# Shaping a minibinder around an arginine on a phage regulator

An arginine anchors this binding site, offering a positive charge and hydrogen bond donors from a helix that otherwise presents proline, alanine, valine and tyrosine to the binder. It belongs to the target, an XRE family transcriptional regulator from unclassified Caudoviricetes.

Target sequence: MGVLKIKEAIEMAKSKGVKITQMKIARKIWPDSTPAAQRVNMYNLVNGETARVSPDWIKIISEECGVTADFLLGINKDE

Starting minibinder, 86 residues: SSKLTVEDVIEILDKAADSKSDKEVIELVAKADDLIVEIKKQSKDDKEALRAINKIERRIDETDWANKKGRAEFAEFLAEVKKEAN

Computed backbone of the complex, before any changes:
Amino acid sequence: MGVLKIKEAIEMAKSKGVKITQMKIARKIWPDSTPAAQRVNMYNLVNGETARVSPDWIKIISEECGVTADFLLGINKDE
Amino acid sequence: SSKLTVEDVIEILDKAADSKSDKEVIELVAKADDLIVEIKKQSKDDKEALRAINKIERRIDETDWANKKGRAEFAEFLAEVKKEAN
Repeated sequence: MGVLKIKEAIEMAKSKGVKITQMKIARKIWPDSTPAAQRVNMYNLVNGETARVSPDWIKIISEECGVTADFLLGINKDE
Repeated sequence: SSKLTVEDVIEILDKAADSKSDKEVIELVAKADDLIVEIKKQSKDDKEALRAINKIERRIDETDWANKKGRAEFAEFLAEVKKEAN
């Protein structure tokens, strides 16, 4: 699995005035985990070190940042 | 048996800001996250302690810990926090 464009999605959201951070996203993805676990999991996800990425996580990030799943996956469309 | 304080969190975060290892940085900040949770429990009736710890938590949340510039900016933030405490 390639590296999800999470940092880029956050920057796009911030440019539109959305107040979002990696930890706010992590709390939504792993709501039952401690803040410490959320931070480690998000670090691994951002750095492409997560073995399995759930489609639900991609949906959450897409919704929170206002980007498409294709954007996060690095699937560029022509034009 | 001794109670955790805001200074305990600051000490760990100073180490995180100075670290050259990304894994070490994330582990130290995660440890700070654990301490913050416990301090909030211990200090729920202490408005000054809660205000201080919430300010630090918010800045941790906004810091790019994988970036040397982000870590340096956080170190400057901590220096200001220490001055406010006298």

All structures and binding outcomes here were predicted by computation, and none was measured in an assay.

In the starting model, that arginine, Arg39, formed a salt bridge with Asp33 on the binder's second helix. The same binder helix lay against the target's Pro35, Ala36, Val40 and Tyr43, while the third reached its Thr21, Met23 and Arg27. In each round, a script made mutations in the template, meaning the best binder so far.

## Round 1: tyrosine in place of Lys23, serine in place of Asp34

There was reason to expect much weaker binding from this pair. Both original residues sat on helix 2 at the interface's edge, Lys23 grazing the target's Tyr43 and Asp34 its Ala36. The variant could not be placed confidently on the target, a loss that such light contacts did not explain. The template stayed.

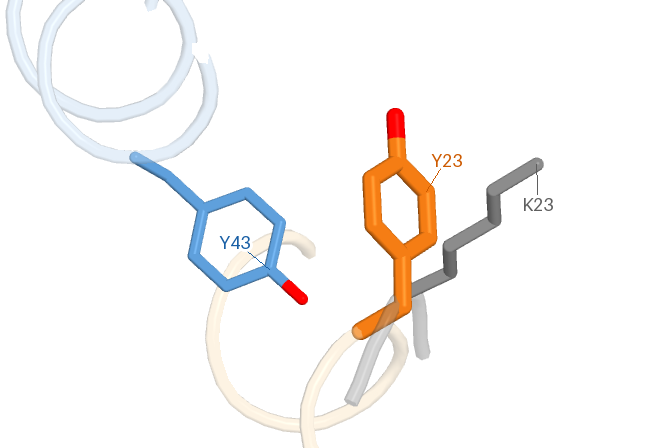
Tyrosine in place of Lys23 beside the target's Tyr43, with the old side chain gray, the new one orange and the target blue. Throughout, dashed lines are the polar contacts of just the one model drawn; the text counts only contacts that most of the models share.

## Round 2: glycine in place of Asp22, asparagine in place of Asp61

Once these mutations were made, the binder was predicted to grip more tightly than the template. On helix 3, Asp61 had formed a hydrogen bond with the target's Thr21 and a salt bridge with its Arg27. Asparagine gave those up, stayed against Met23 and hydrogen-bonded to the target's Arg39. Position 22 brushed the target's Tyr43 before and after.

The neutral amide may have found a better partner, though the glycine could also have contributed. Both were carried forward.

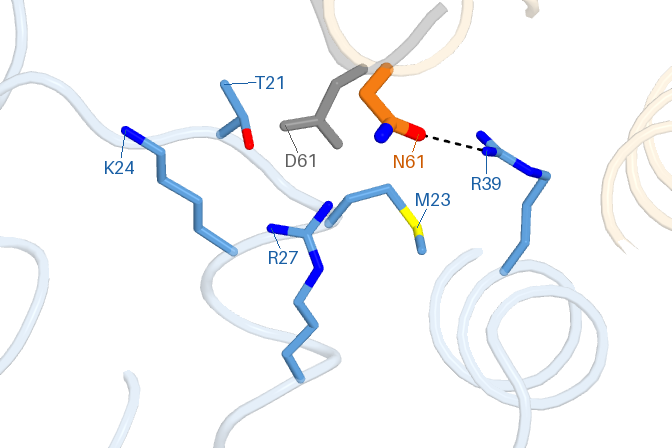
Asparagine in place of Asp61, with the target's Thr21, Met23, Arg27 and Arg39.

## Round 3: methionine in place of Lys23, leucine in place of Ile26, isoleucine in place of Asp34

Relative to the template, these mutations seemed to strongly disfavor complex formation in the model. Ile26 had nestled against the target's Val40 and Tyr43, while the other two made glancing contacts. No reliable pose emerged. Leucine branches differently from isoleucine and may have fitted poorly, but positions 23 and 34 had also changed in round 1. Nothing was kept.

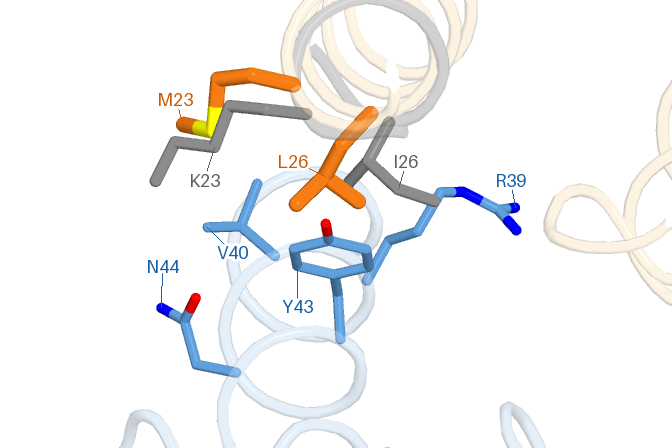
Leucine in place of Ile26 and methionine in place of Lys23, overlaid on the template's pose near the target's Val40, Tyr43 and Asn44.

## Round 4: leucine in place of Glu27, proline in place of Lys44, alanine in place of Lys68

With these mutations, the binder's predicted hold tightened. None of the original residues had touched the target steadily, and afterward only Leu27, on helix 2, grazed its Val40. Leucine may have extended the nonpolar face, while proline could have stiffened its loop and alanine supported helix 4. The contacts could not settle which mattered, and all three joined the template.

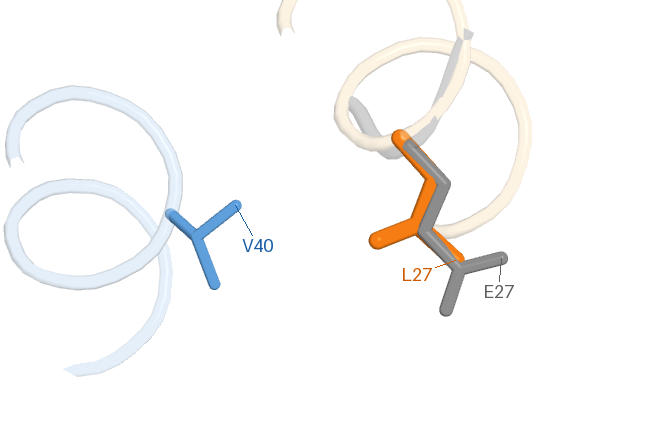
Leucine in place of Glu27, beside the target's Val40.

## Round 5: glycine in place of Ala30, threonine in place of Val37, valine in place of Asp64

There was reason to expect far weaker binding, and the set was dropped. Ala30 had rested on the target's Ala36 and Val37 on its Pro35, while the loop residue Asp64 had no steady partner. The variant's placement was uncertain. Glycine removes a methyl group and threonine swaps one for a hydroxyl, plausibly eroding the nonpolar fit.

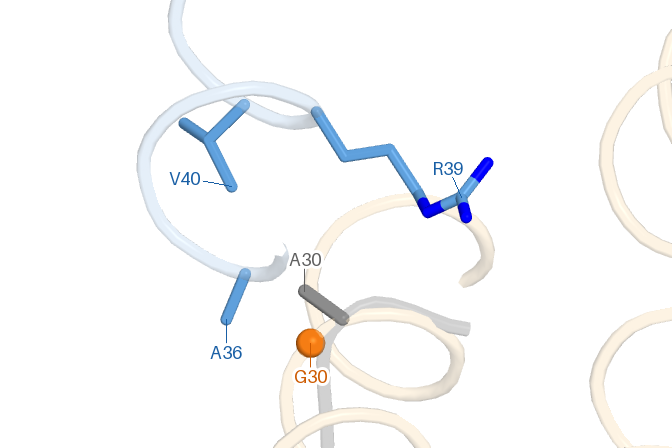
Glycine in place of Ala30, overlaid on the template's pose near the target's Ala36, Arg39 and Val40.

## Round 6: alanine in place of both Lys15 and Val29

Once both alanines were in, the modelled grip was looser than the template's. Position 29, on helix 2, lay against the target's Arg39 with either side chain, and position 15, on helix 1, had no lasting contact. Alanine may have buried less surface, but the contacts showed no clear cause. The pair was set aside.

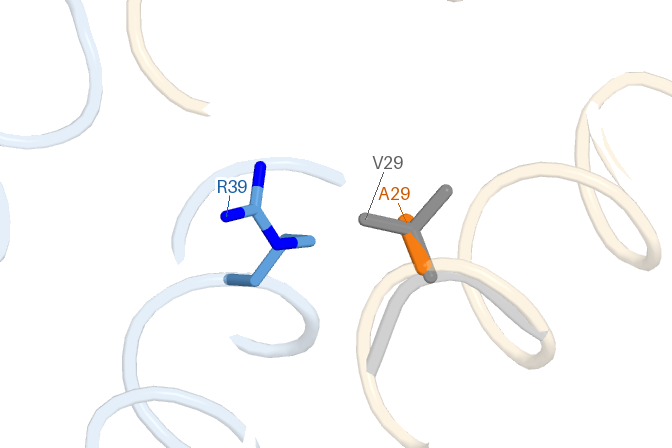
Alanine in place of Val29, beside the target's Arg39.

## Round 7: tryptophan in place of Ala30, Ile60 and Asp64, threonine in place of Asp33

Relative to the template, this set was predicted to disfavor the complex heavily. Besides pairing with the target's Arg39, Asp33 had lain against its Pro35 and Ala36. Ala30 had shared that alanine, and Ile60 had skimmed the arginine. The model found no convincing arrangement, perhaps because a complementary charge vanished just as bulky rings arrived. The template stood.

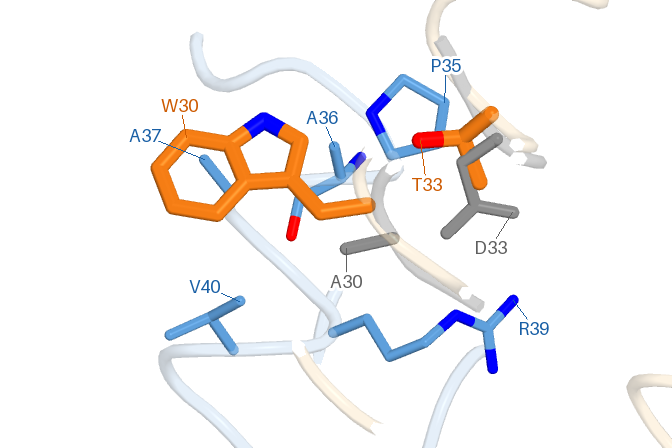
Tryptophan in place of Ala30 and threonine in place of Asp33, overlaid on the template's pose near the target's Pro35, Ala36 and Arg39.

## Round 8: aspartate in place of Gly22 and Asn61, lysine in place of Pro44

With these returns to the starting residues, the computed hold loosened, so none was kept. Asp61 regained the target's Thr21 and Arg27 but lost its Met23 and Arg39. Contacts at positions 22 and 44 were unchanged. This echoed round 2 and suggested that a salt bridge need not beat a well-placed neutral group, although position 61 again did not change alone.

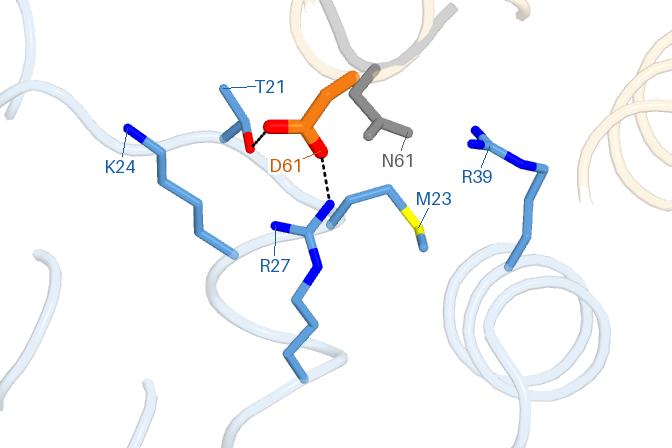
Aspartate in place of Asn61, with the target's Thr21, Met23, Arg27 and Arg39.

## Round 9: asparagine in place of Ala30, methionine in place of Val37, valine in place of Ile60, glutamate in place of Asp64

There was reason to expect a large drop in binding. Ala30 and Val37 had met the target's Ala36 and Pro35, compact residues that let a helix approach closely. Longer replacements may have crowded that approach, though there was no trustworthy pose to inspect. The variant was discarded.

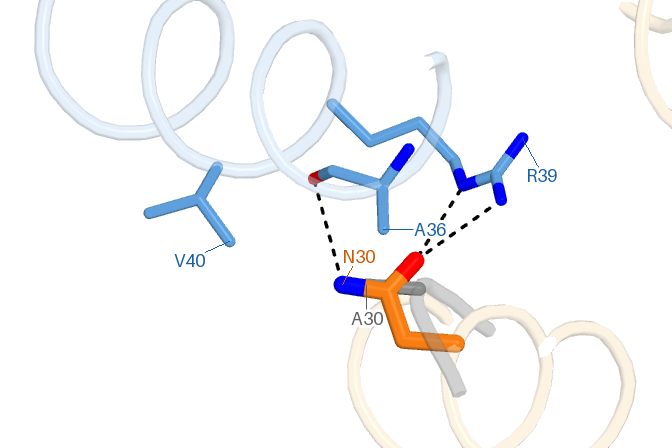
Asparagine in place of Ala30, with the target's Ala36, Arg39 and Val40.

## Round 10: phenylalanine in place of Lys20, isoleucine in place of Val29, serine in place of Glu62

Once these mutations were made, the binder was expected to grip far more loosely. Isoleucine leaned on the target's Arg39 as valine had, and neither loop position 20 nor position 62 on helix 3 engaged the target steadily, before or after. The contacts left the decline unexplained, and the template remained.

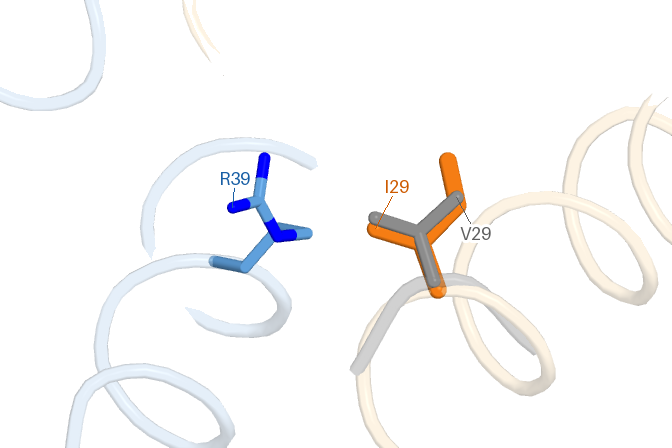
Isoleucine in place of Val29, beside the target's Arg39.

## Round 11: tryptophan in place of Lys23 and Asp33, glutamate in place of Trp65

Relative to the template, the modelled complex seemed much less favorable. In this template, Lys23 lay against the target's Tyr43 and made a backbone hydrogen bond to it, while the loop residue Trp65 brushed its Arg39. The variant had no dependable pose and was dropped. Losing Asp33's salt bridge was one plausible cause, and added bulk another.

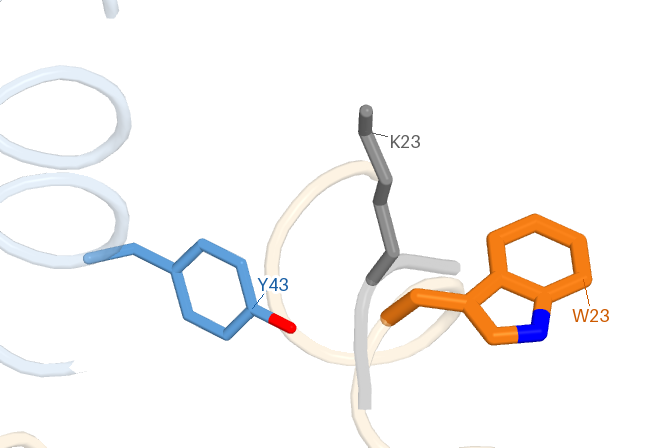
Tryptophan in place of Lys23, overlaid on the template's pose beside the target's Tyr43.

## Round 12: alanine in place of Val29, arginine in place of Lys40, serine in place of Ile60, glycine in place of Ala66

With these mutations, the predicted hold tightened. On helix 3, Ser60 hydrogen-bonded to the target's Arg39, which isoleucine had only skimmed, while Ala29 receded to a light touch on that arginine. In the loop, position 66 lost its faint contact with the target's Lys7, and the unchanged Asp64 gained a salt bridge to that lysine. Binder position 40 still had no steady partner.

Since Ala29 had also appeared in round 6's setback, the new polar contacts seemed the likelier explanation. All four mutations entered the template.

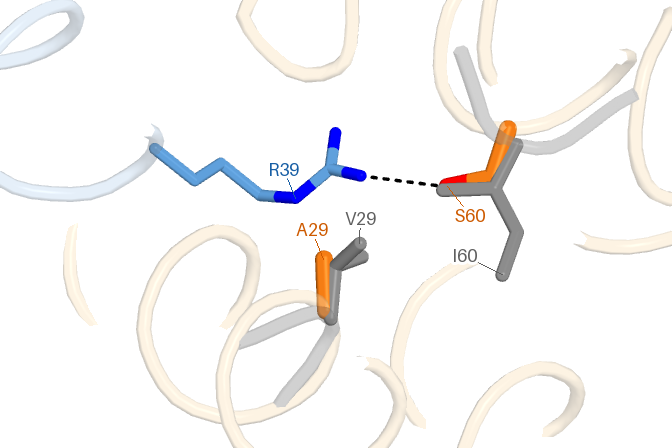
Alanine in place of Val29 and serine in place of Ile60, with the target's Arg39.

## Round 13: valine in place of Ile26, threonine in place of Ala30, glutamate in place of Asp64

There was reason to expect much weaker binding from these modest substitutions, and they were rejected. With the pose unresolved, any cause was conjecture. Valine offered less surface to the target's Val40 and Tyr43, threonine added a branch opposite its Ala36, and glutamate lengthened the side chain that had paired with its Lys7.

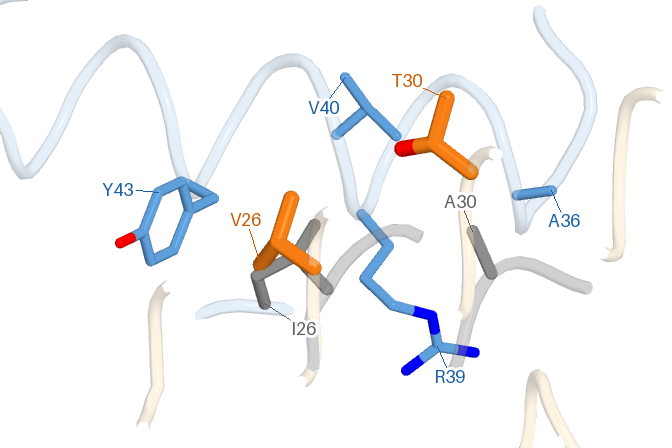
Valine in place of Ile26 and threonine in place of Ala30, with the target's Ala36, Val40 and Tyr43.

## Round 14: glycine in place of Ala30, serine in place of Asp33, alanine in place of Asn61

Once these side chains were trimmed, the computed grip was far looser than the template's. Asp33 and Asn61 had both held the target's Arg39, and Ala30 had covered its Ala36. Removing polar partners and packing together probably explained why the model could not position the binder with confidence. Nothing carried forward.

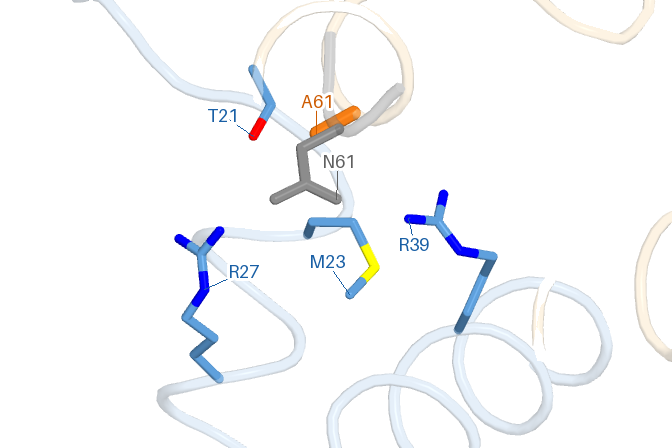
Alanine in place of Asn61, overlaid on the template's pose near the target's Met23, Arg27 and Arg39.

## Round 15: serine in place of Gly22, asparagine in place of Asp34, leucine in place of Asn61

Relative to the template, these mutations were predicted to sharply disfavor binding. Leucine stayed against the target's Met23, but its side chain could not hydrogen-bond to Arg39. Asp64 also lost its salt bridge to the target's Lys7, while positions 22 and 34 kept their light contacts.

The binder's Lys23 and Ile26 settled against the target's Tyr43 and Arg39, respectively, but that packing apparently did not repay the polar losses. The template was retained.

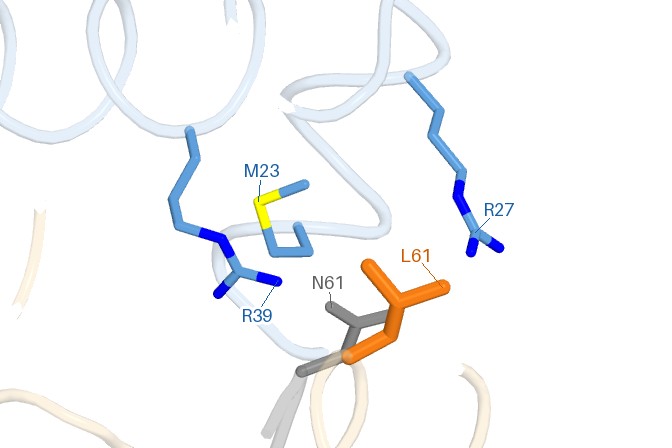
Leucine in place of Asn61, with the target's Met23, Arg27 and Arg39.

## Round 16: methionine in place of Lys23, arginine in place of Ile26, serine in place of Ala29, valine in place of Glu62

With this set, the modelled hold loosened greatly. Only Ile26 had been in close contact, against the target's Val40 and Tyr43. Arginine would bring charge to that largely nonpolar patch, near the target's own Arg39, which may explain why no credible pose formed. The mutations were discarded.

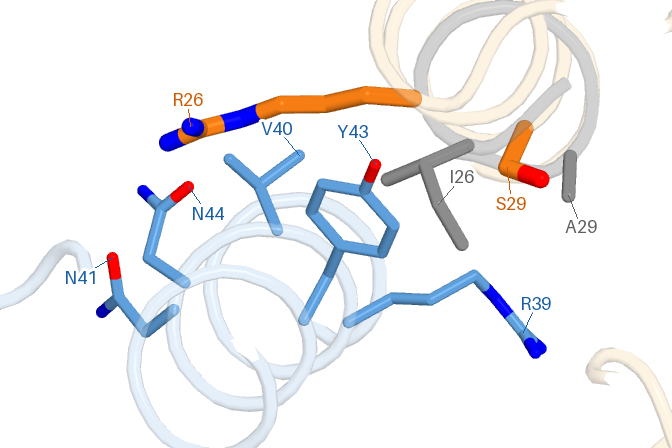
Arginine in place of Ile26 and serine in place of Ala29, overlaid on the template's pose near the target's Arg39, Val40 and Tyr43.

## What this target wants

The best design came from round 12, with a confidently modelled interface and far better predicted binding than the start. It carried Gly22, Leu27, Ala29, Arg40, Pro44, Ser60, Asn61, Gly66 and Ala68.

Final sequence: SSKLTVEDVIEILDKAADSKSGKEVILLAAKADDLIVEIRKQSPDDKEALRAINKIERRSNETDWGNAKGRAEFAEFLAEVKKEAN

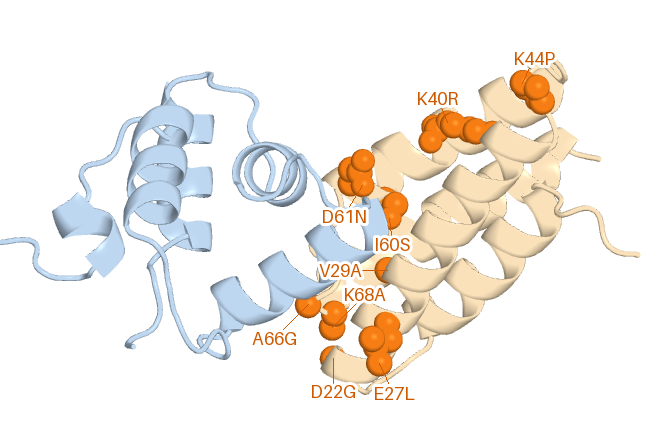
The final complex, with the target pale blue, the binder pale orange and side chains that differ from the start as orange spheres.

The predictions favor surrounding the target's Arg39 with oxygen atoms: a carboxylate at binder position 33, a small hydroxyl at 60 and a neutral amide at 61, which also rests against the target's Met23. In the binder's loop, Asp64 supplies a partner for the target's Lys7.

Along helix 2, they favor closely fitted nonpolar residues: Ile26 against the target's Val40 and Tyr43, little Ala30 against its Ala36, and Val37 against its Pro35.

They argue against resizing or adding polarity to those three, removing Asp33's charge, making position 61 nonpolar, or replacing the peripheral Lys23 with a large hydrophobic residue. Because every round combined mutations, these preferences remain inferences from groups of changes.